# Reading the interface between a minibinder and SdhE

The starting design is an 81-residue helical minibinder that sits against its target using its first two helices and nearby loops. The target is the FAD assembly factor SdhE from Stenotrophomonas.

Target sequence: MDEATELKRIRWRSRRGMRELDRLFDRYLDHAWATAPTAERAVFLRMLDCEDDKLWRWSMGYEECPDVELVALLRKIAAMPA

Starting binder: GIDVFDIMQAEYDRVTEEGATRKERRALRRLLRYLPPDDPSAASAIRAARRLLREEGRRSPLVRRSLRRILRALRRLERAQ

Predicted starting complex, target first:
């Protein structure tokens, strides 16, 4: 599968039905994915496997995430332009 | 060119503008569950959409209409390839 098709698959996988999460994932895919290191892309894919409620609570600071790599990535995405 | 993910994304975007509920949008996203990761062809997407239509189509007229629209577009893609 070529890179353009894989990005389309990942963007579809990132659709959660929750506008806030959909926007969060679009920030990363729009601004970072194309130049991201393989290790960071792997963290993002792992983030997509998390439950929506957990991702939202972690992004809002309502619950501490035990995965330091996910926390770092969430902070990075929060600093990206809309 | 246009592939199966373009078709699914366009319909997701269309129903979002139409006012689909969070539950209805999540139902459409389940297409990925039935799409083989190593064979995202028009044919495999048609099978996935038919399966999801059987499972979800009775629950929401919007989801049923959307899956039928996706099926129509996927069949056009398959004929063009």
């Amino acid at each position: 599968m070529d890179e353009a098709t894989e990005l389309k698959r990942i963007r579809w996988r990132s659709r959660r039905g929750m506008r806030e999460l959909d926007r969060l994932f679009d920030r990363y895919l729009d601004h970072a994915w194309a130049t991201a290191p393989t290790a960071e892309r792997a963290v993002f894919l792992r983030m997509l496997d998390c439950e929506d409620d957990k991702l939202w609570r972690w992004s809002m600071g309502y619950e501490e995430c035990p995965d330091v790599e996910l926390v770092a990535l969430l902070r990075k995405i929060a600093a990206m332009p809309a | 060119g246009i592939d199966v993910f373009d078709i699914m994304q366009a319909e997701y975007d269309r129903v979002t503008e139409e006012g689909a509920t969070r539950k209805e949008r999540r139902a459409l996203r389940r297409l990925l569950r039935y799409l083989p990761p190593d064979d995202p062809s028009a044919a495999s997407a048609i099978r996935a959409a038919r399966r999801l239509l059987r499972e979800e189509g009775r629950r929401s007229p919007l989801v049923r209409r959307s899956l039928r629209r996706i099926l129509r577009a996927l069949r056009r893609l398959e004929r063009a390839q």

The binder's first helix lies along the target's Thr5, Lys8, Arg9, Trp12 and Arg15, a largely basic surface with one big aromatic ring. Its second helix meets the target loop running from Arg15 to Met18. All structures and binding effects described here are computed, not measured. Each mutant is built from, and compared with, the best design so far, called the parent.

## 1. M8Q + R25M

Predicted binding is greatly reduced, and the model cannot place the mutant reliably. In the parent, binder Met8 rests against target Trp12, and binder Arg25 hydrogen-bonds to the backbone of target Gly17. Glutamine is more polar than methionine, and methionine cannot donate that hydrogen bond, so either mutation could be responsible.

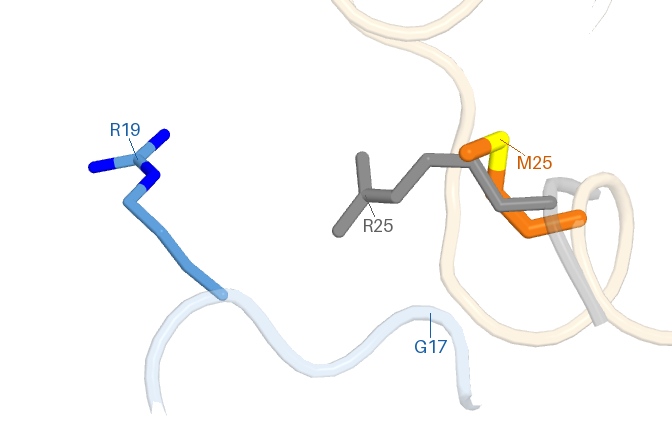
R25M beside target Gly17 and Arg19, with the old side chain gray, the new one orange and target residues blue. Dashes in these pictures mark polar contacts in a single prediction; a bond that most other predictions lack is treated as absent in the text.

## 2. R22F

This mutation improves predicted binding and gives a new parent. Binder Phe22 touches target Gly17 and Met18, just as the arginine did, while binder Arg25 gains contact with target Arg19. A flat, uncharged ring probably suits the exposed glycine backbone and nonpolar methionine better, and it removes a positive charge near an arginine-rich loop.

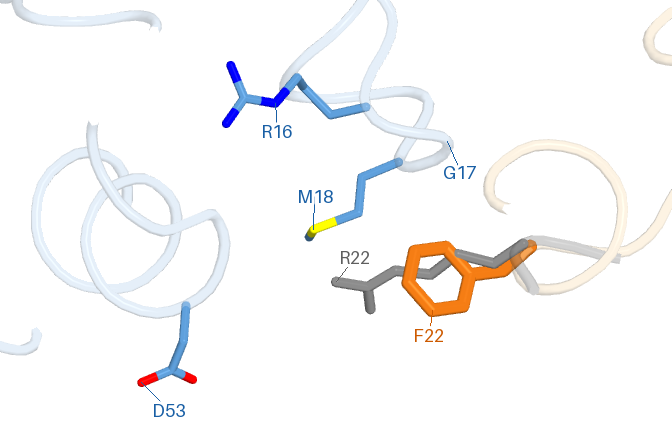
R22F with target Arg16, Gly17, Met18 and Asp53.

## 3. G1S + F5L + L31F

Predicted binding is sharply reduced, with no dependable docked structure. The parent's Gly1 backbone hydrogen-bonds to target Lys8, its Phe5 spans target Thr5, Lys8 and Arg9, and its Leu31 touches target Trp12. Losing a ring at position 5 or crowding position 31 might hurt, but the effects cannot be separated.

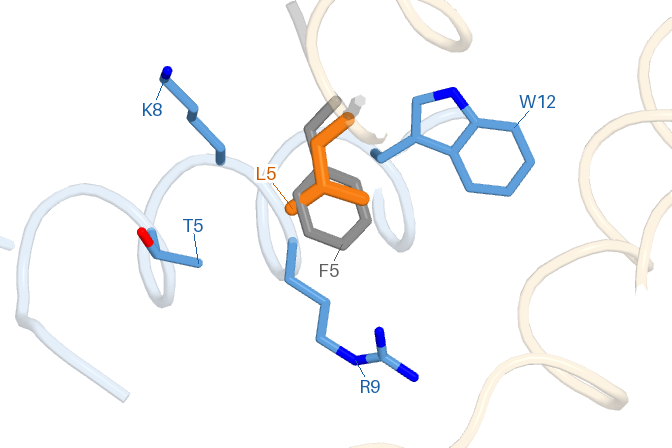
F5L with target Thr5, Lys8, Arg9 and Trp12.

## 4. Q9N

Predicted binding is essentially unchanged, so the parent stays. Binder Gln9 lies against target Arg15, whereas the shorter asparagine touches target Trp12 and hydrogen-bonds to the backbone of target Lys8. Binder Asp13 now forms a salt bridge with Arg15, and binder Phe5 loses target Thr5. The gains and losses appear to balance.

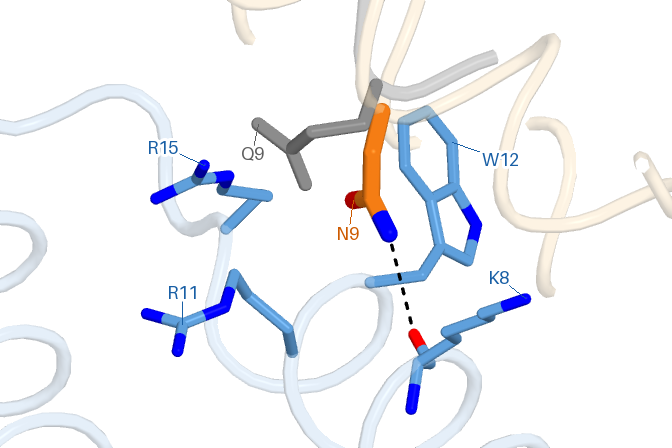
Q9N with target Lys8, Arg11, Trp12 and Arg15.

## 5. R29Y + L32Y

The pair reduces predicted binding and is dropped. Binder Tyr29 still touches target Arg15 but lacks the arginine's hydrogen bond to its backbone. Binder Tyr32 keeps the leucine's contacts with target Trp12 and Arg13 and adds a hydrogen bond to the latter. Binder Gly1 and Gln9 also lose contacts. Together, the losses seem to outweigh both the new bond and the removal of a positive charge near target Arg16.

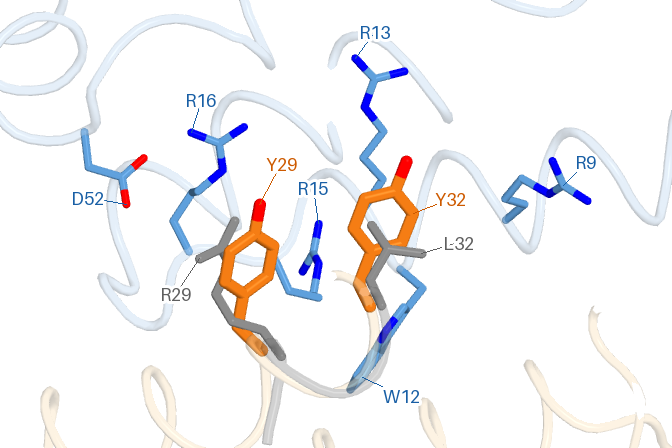
R29Y + L32Y with target Trp12, Arg13, Arg15 and Arg16.

## 6. G1L + F5I + Q9H

Here predicted binding is greatly reduced, and the binder's position becomes uncertain. The mutations alter the binder's hold on the target stretch from Thr5 to Arg15 in three places. Isoleucine cannot reproduce the broad face of binder Phe5, but that is only one possible cause.

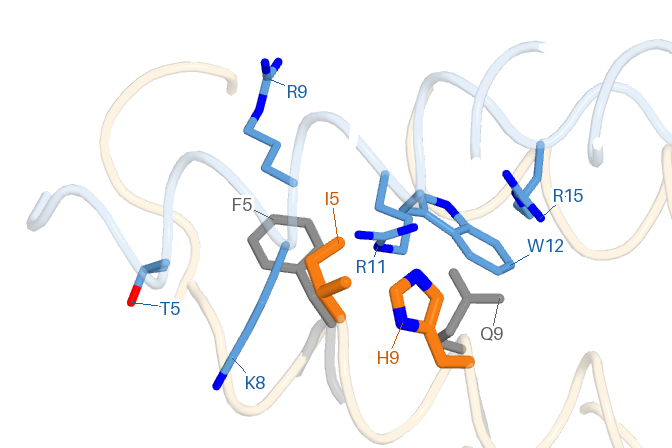
F5I and Q9H, laid onto the parent's pose, with target Thr5, Lys8, Arg9, Trp12 and Arg15.

## 7. F5H + R29D + L32M

Predicted binding is strongly reduced, and no trustworthy complex emerges. Histidine is smaller and more polar than binder Phe5, while methionine reshapes the contact with target Trp12 and Arg13. Aspartate might seem a good match for target Arg16, but it cannot donate binder Arg29's hydrogen bond to the backbone of target Arg15. The blame cannot be apportioned.

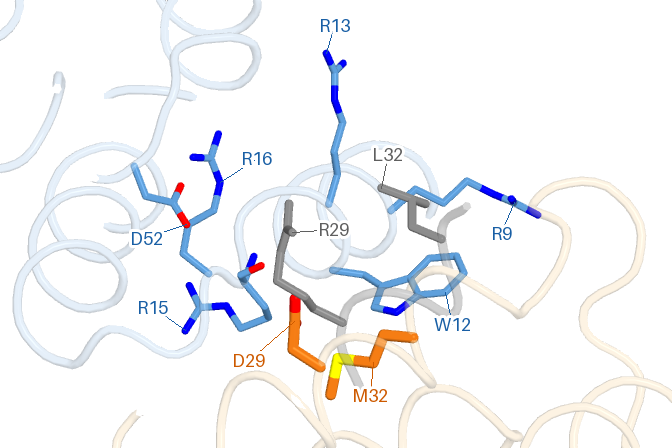
R29D + L32M with target Trp12, Arg13, Arg15 and Arg16.

## 8. M8F + Q9N + F22Y

Predicted binding is improved, and all three mutations are carried forward. Binder Phe8 takes over the methionine's contact with target Trp12, and binder Tyr22 stays on target Gly17 and Met18. Binder Asn9 repeats the rearrangement seen in mutant 4. Since that was neutral alone, the gain plausibly involves one of the other mutations, perhaps through ring-to-ring contact with Trp12.

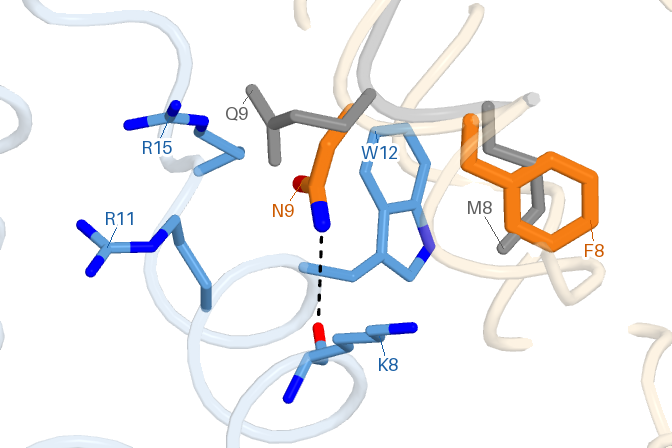
Q9N and M8F with target Lys8, Arg11, Trp12 and Arg15.

## 9. F5Y + L35P

With this pair, predicted binding is improved, and the mutant becomes the parent. Binder Tyr5 keeps the phenylalanine's contacts with target Lys8, Arg9 and Trp12 and also reaches target Thr5. Binder position 35 makes no lasting contact before or after, though proline may stiffen its loop. Binder Pro37 loses a backbone hydrogen bond to target Arg9, so the contacts give no clear explanation.

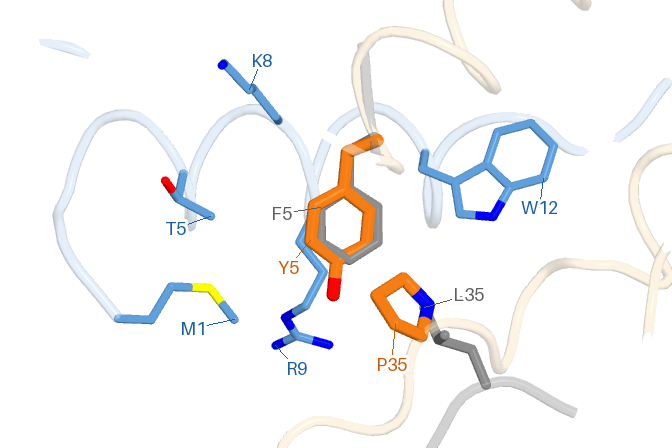
F5Y + L35P with target Met1, Thr5, Lys8, Arg9 and Trp12.

## 10. N9A + Y12F + T16R

Predicted binding is greatly reduced, and the model finds no convincing placement. Alanine removes the amide of binder Asn9. Phenylalanine removes the hydroxyl of binder Tyr12, a residue that hydrogen-bonds to target Asp22 and the backbone of target Gly17. Arginine at binder position 16 puts a positive charge beside target Arg19. Any of these could be costly.

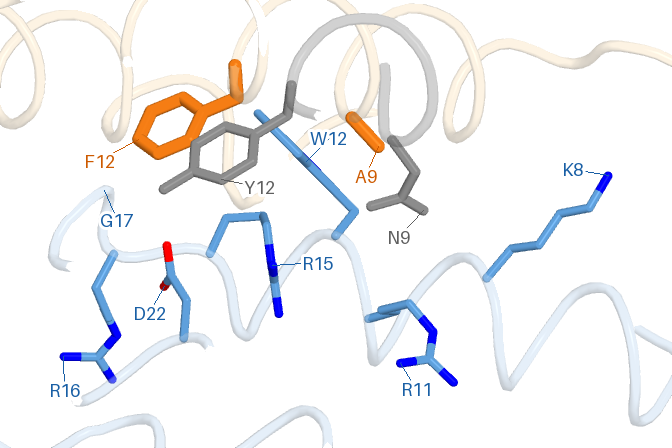
Y12F and N9A with target Lys8, Trp12, Arg15, Gly17 and Asp22.

## 11. V63L

This substitution leaves predicted binding about the same and is not kept. Binder position 63 lies in the fourth helix, where neither valine nor leucine maintains contact with the target.

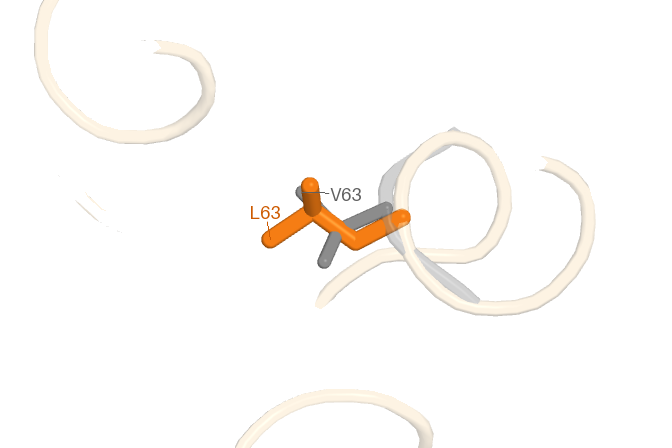
V63L, with no target residue near enough to be drawn.

## 12. Y12T

Predicted binding is sharply reduced, with no reliable bound arrangement. The parent's Tyr12 lies against target Trp12 and Arg15 while hydrogen-bonding to target Gly17 and Asp22. Threonine has a hydroxyl too, but lacks the ring and the reach. This single mutation shows that the tyrosine matters to the prediction, probably because it provides packing and polar contacts at once.

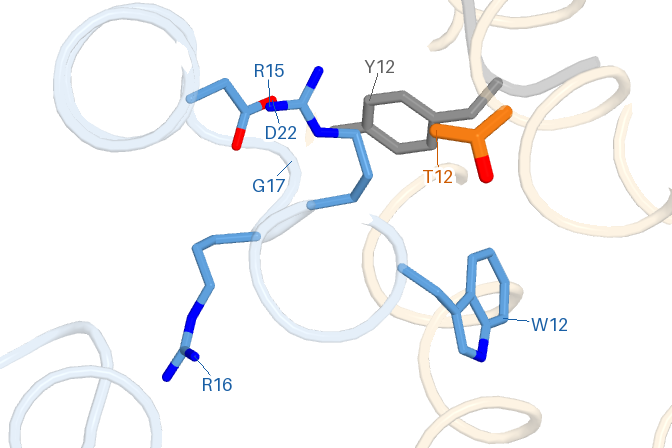
Y12T with target Trp12, Arg15, Gly17 and Asp22.

## 13. D3N + Y22F

Predicted binding is effectively unchanged, and the parent is retained. Binder Asn3 gives up the aspartate's salt bridge with target Lys8 and only grazes that residue and target Thr5. Binder Phe22 covers target Gly17 and Met18 as tyrosine does. Unless the effects cancel, neither the salt bridge nor the hydroxyl contributes much.

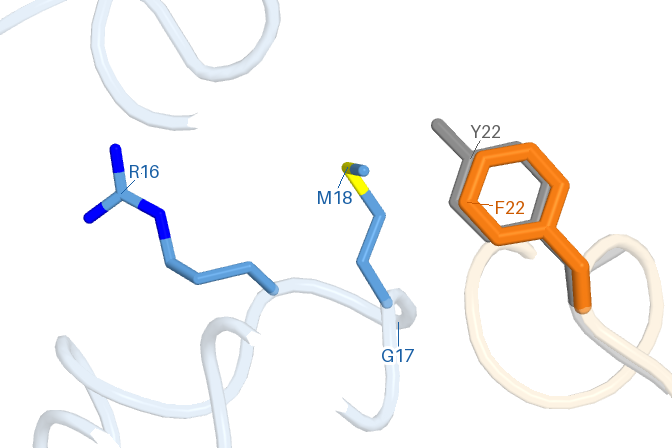
Y22F with target Arg16, Gly17 and Met18.

## 14. D3N + R33E

Predicted binding is improved, and both mutations enter the parent. Binder Asn3 again loses the salt bridge, and position 33 has no persistent target contact as either residue. Nearby, however, binder Tyr34 gains a hydrogen bond to target Asp49, while binder Pro36 touches target Arg13 and hydrogen-bonds through its backbone to target Arg9. The charge reversal may help this loop settle against a basic surface, although R33E is not tested alone.

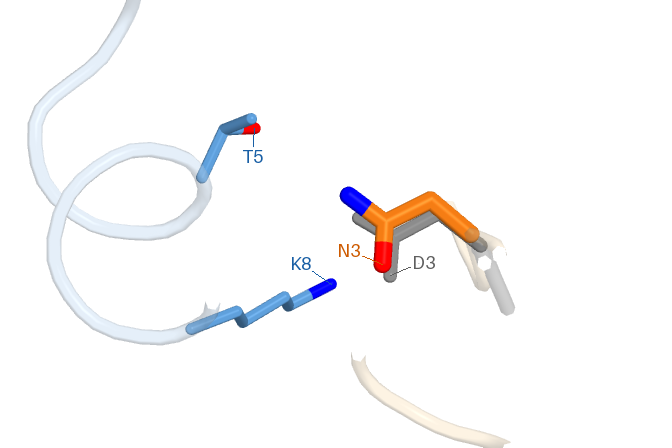
D3N with target Thr5 and Lys8.

## 15. Y5F

Reverting to phenylalanine leaves predicted binding virtually unchanged, so the parent keeps Tyr5. Both rings contact target Lys8, Arg9 and Trp12. The hydroxyl thus seems dispensable, which hints that L35P contributed to the gain in mutant 9.

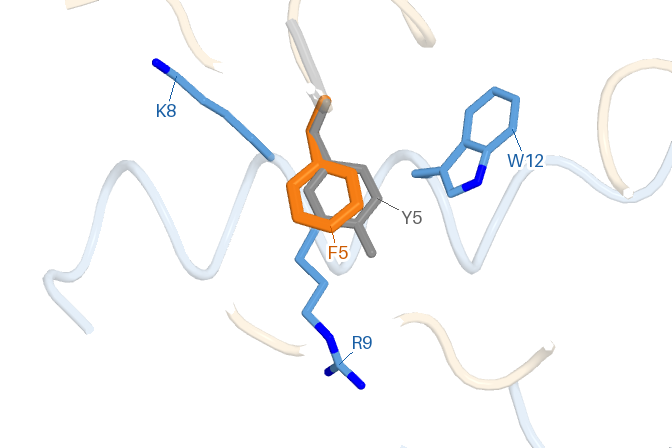
Y5F with target Lys8, Arg9 and Trp12.

## 16. Y5P + N9D

Predicted binding is greatly reduced, and the complex cannot be modelled with confidence. Proline removes the ring of binder Tyr5 and may distort the first helix. Binder Asn9 hydrogen-bonds to the backbone of target Lys8 and Trp12 in the parent, and aspartate lacks its side-chain donor. Either loss might suffice.

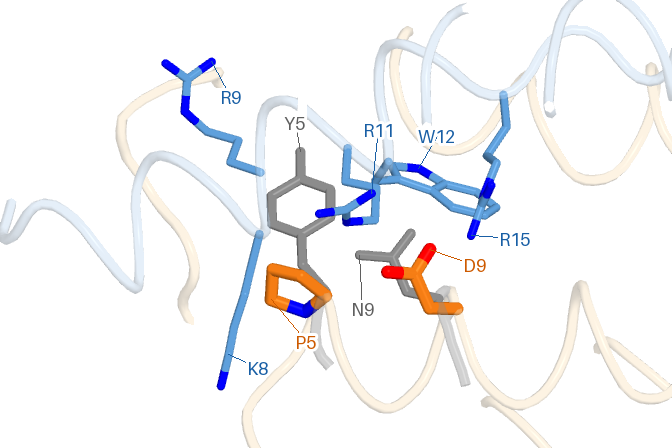
N9D and Y5P with target Lys8, Arg9, Arg11 and Trp12.

## 17. Y22R + P35I

The result is strongly reduced predicted binding. Binder Arg22 forms a salt bridge with target Glu20 but abandons the tyrosine's contacts with target Gly17 and Met18. Binder Ile35 loses the proline's faint contact with target Arg9. Despite some new contacts elsewhere, binder Asn9 and Tyr34 each lose a hydrogen bond. The outcome agrees with the ring preference seen in mutant 2, though the lost proline may also count.

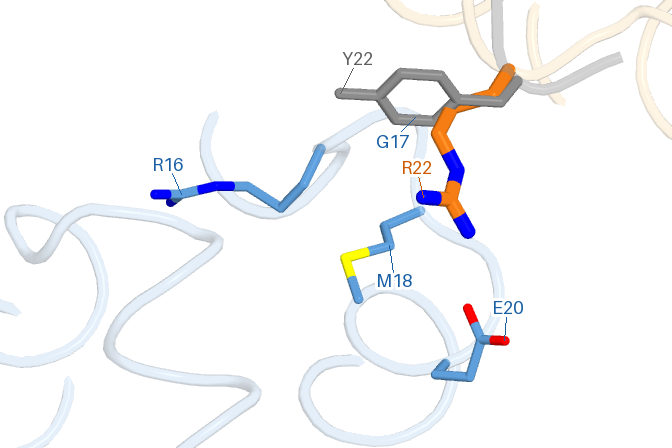
Y22R with target Arg16, Gly17, Met18 and Glu20.

## 18. R25Q

Predicted binding is greatly reduced by this one mutation. Binder Gln25 still touches target Gly17 but loses the arginine's hydrogen bond to its backbone and the contact with target Arg19. Binder Asn9 and Arg26 also lose hydrogen bonds to the target backbone. Arginine's length and donor groups apparently outweigh any repulsion from Arg19, which would also fit mutant 1.

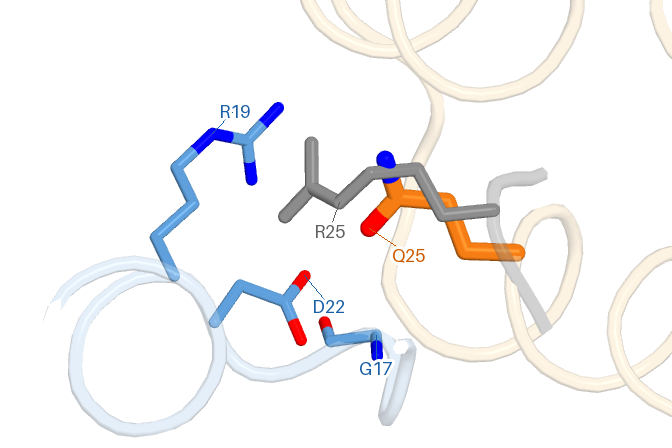
R25Q with target Gly17, Arg19 and Asp22.

## What SdhE asks of a binder

The best design is mutant 14, which differs from the start by D3N + F5Y + M8F + Q9N + R22Y + R33E + L35P. Its predicted binding is greatly improved over the start, and its interface is modelled with confidence.

Final binder: GINVYDIFNAEYDRVTEEGATYKERRALRRLLEYPPPDDPSAASAIRAARRLLREEGRRSPLVRRSLRRILRALRRLERAQ

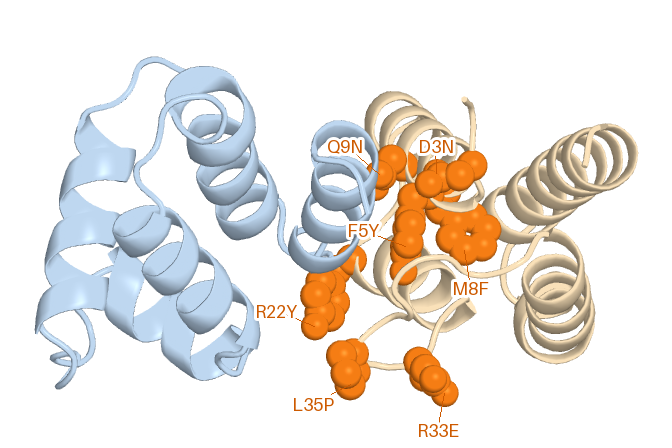
The final complex, with the target pale blue, the binder pale orange and side chains that differ from the start as orange spheres.

The predictions favor tyrosine at binder position 12, reaching target Gly17 and Asp22, and arginine at position 25, bonding to the backbone of Gly17. They also favor phenylalanine or tyrosine at position 22, over target Gly17 and Met18. Single mutations support each of these choices.

Evidence from combined mutations points to phenylalanine or tyrosine at binder position 5, a nonpolar side chain at 8 against target Trp12, a neutral amide at 9, and arginine at 29 for the backbone of target Arg15. Glu33 and Pro35 accompany predicted gains and may act indirectly through their loop.

The predictions argue against shortening binder Tyr12 or Arg25, giving up the rings at positions 5 and 22, or choosing residues by charge alone. On this basic surface, a new salt bridge does not ensure better predicted binding, and a positive side chain can be worth keeping when it hydrogen-bonds to the target backbone.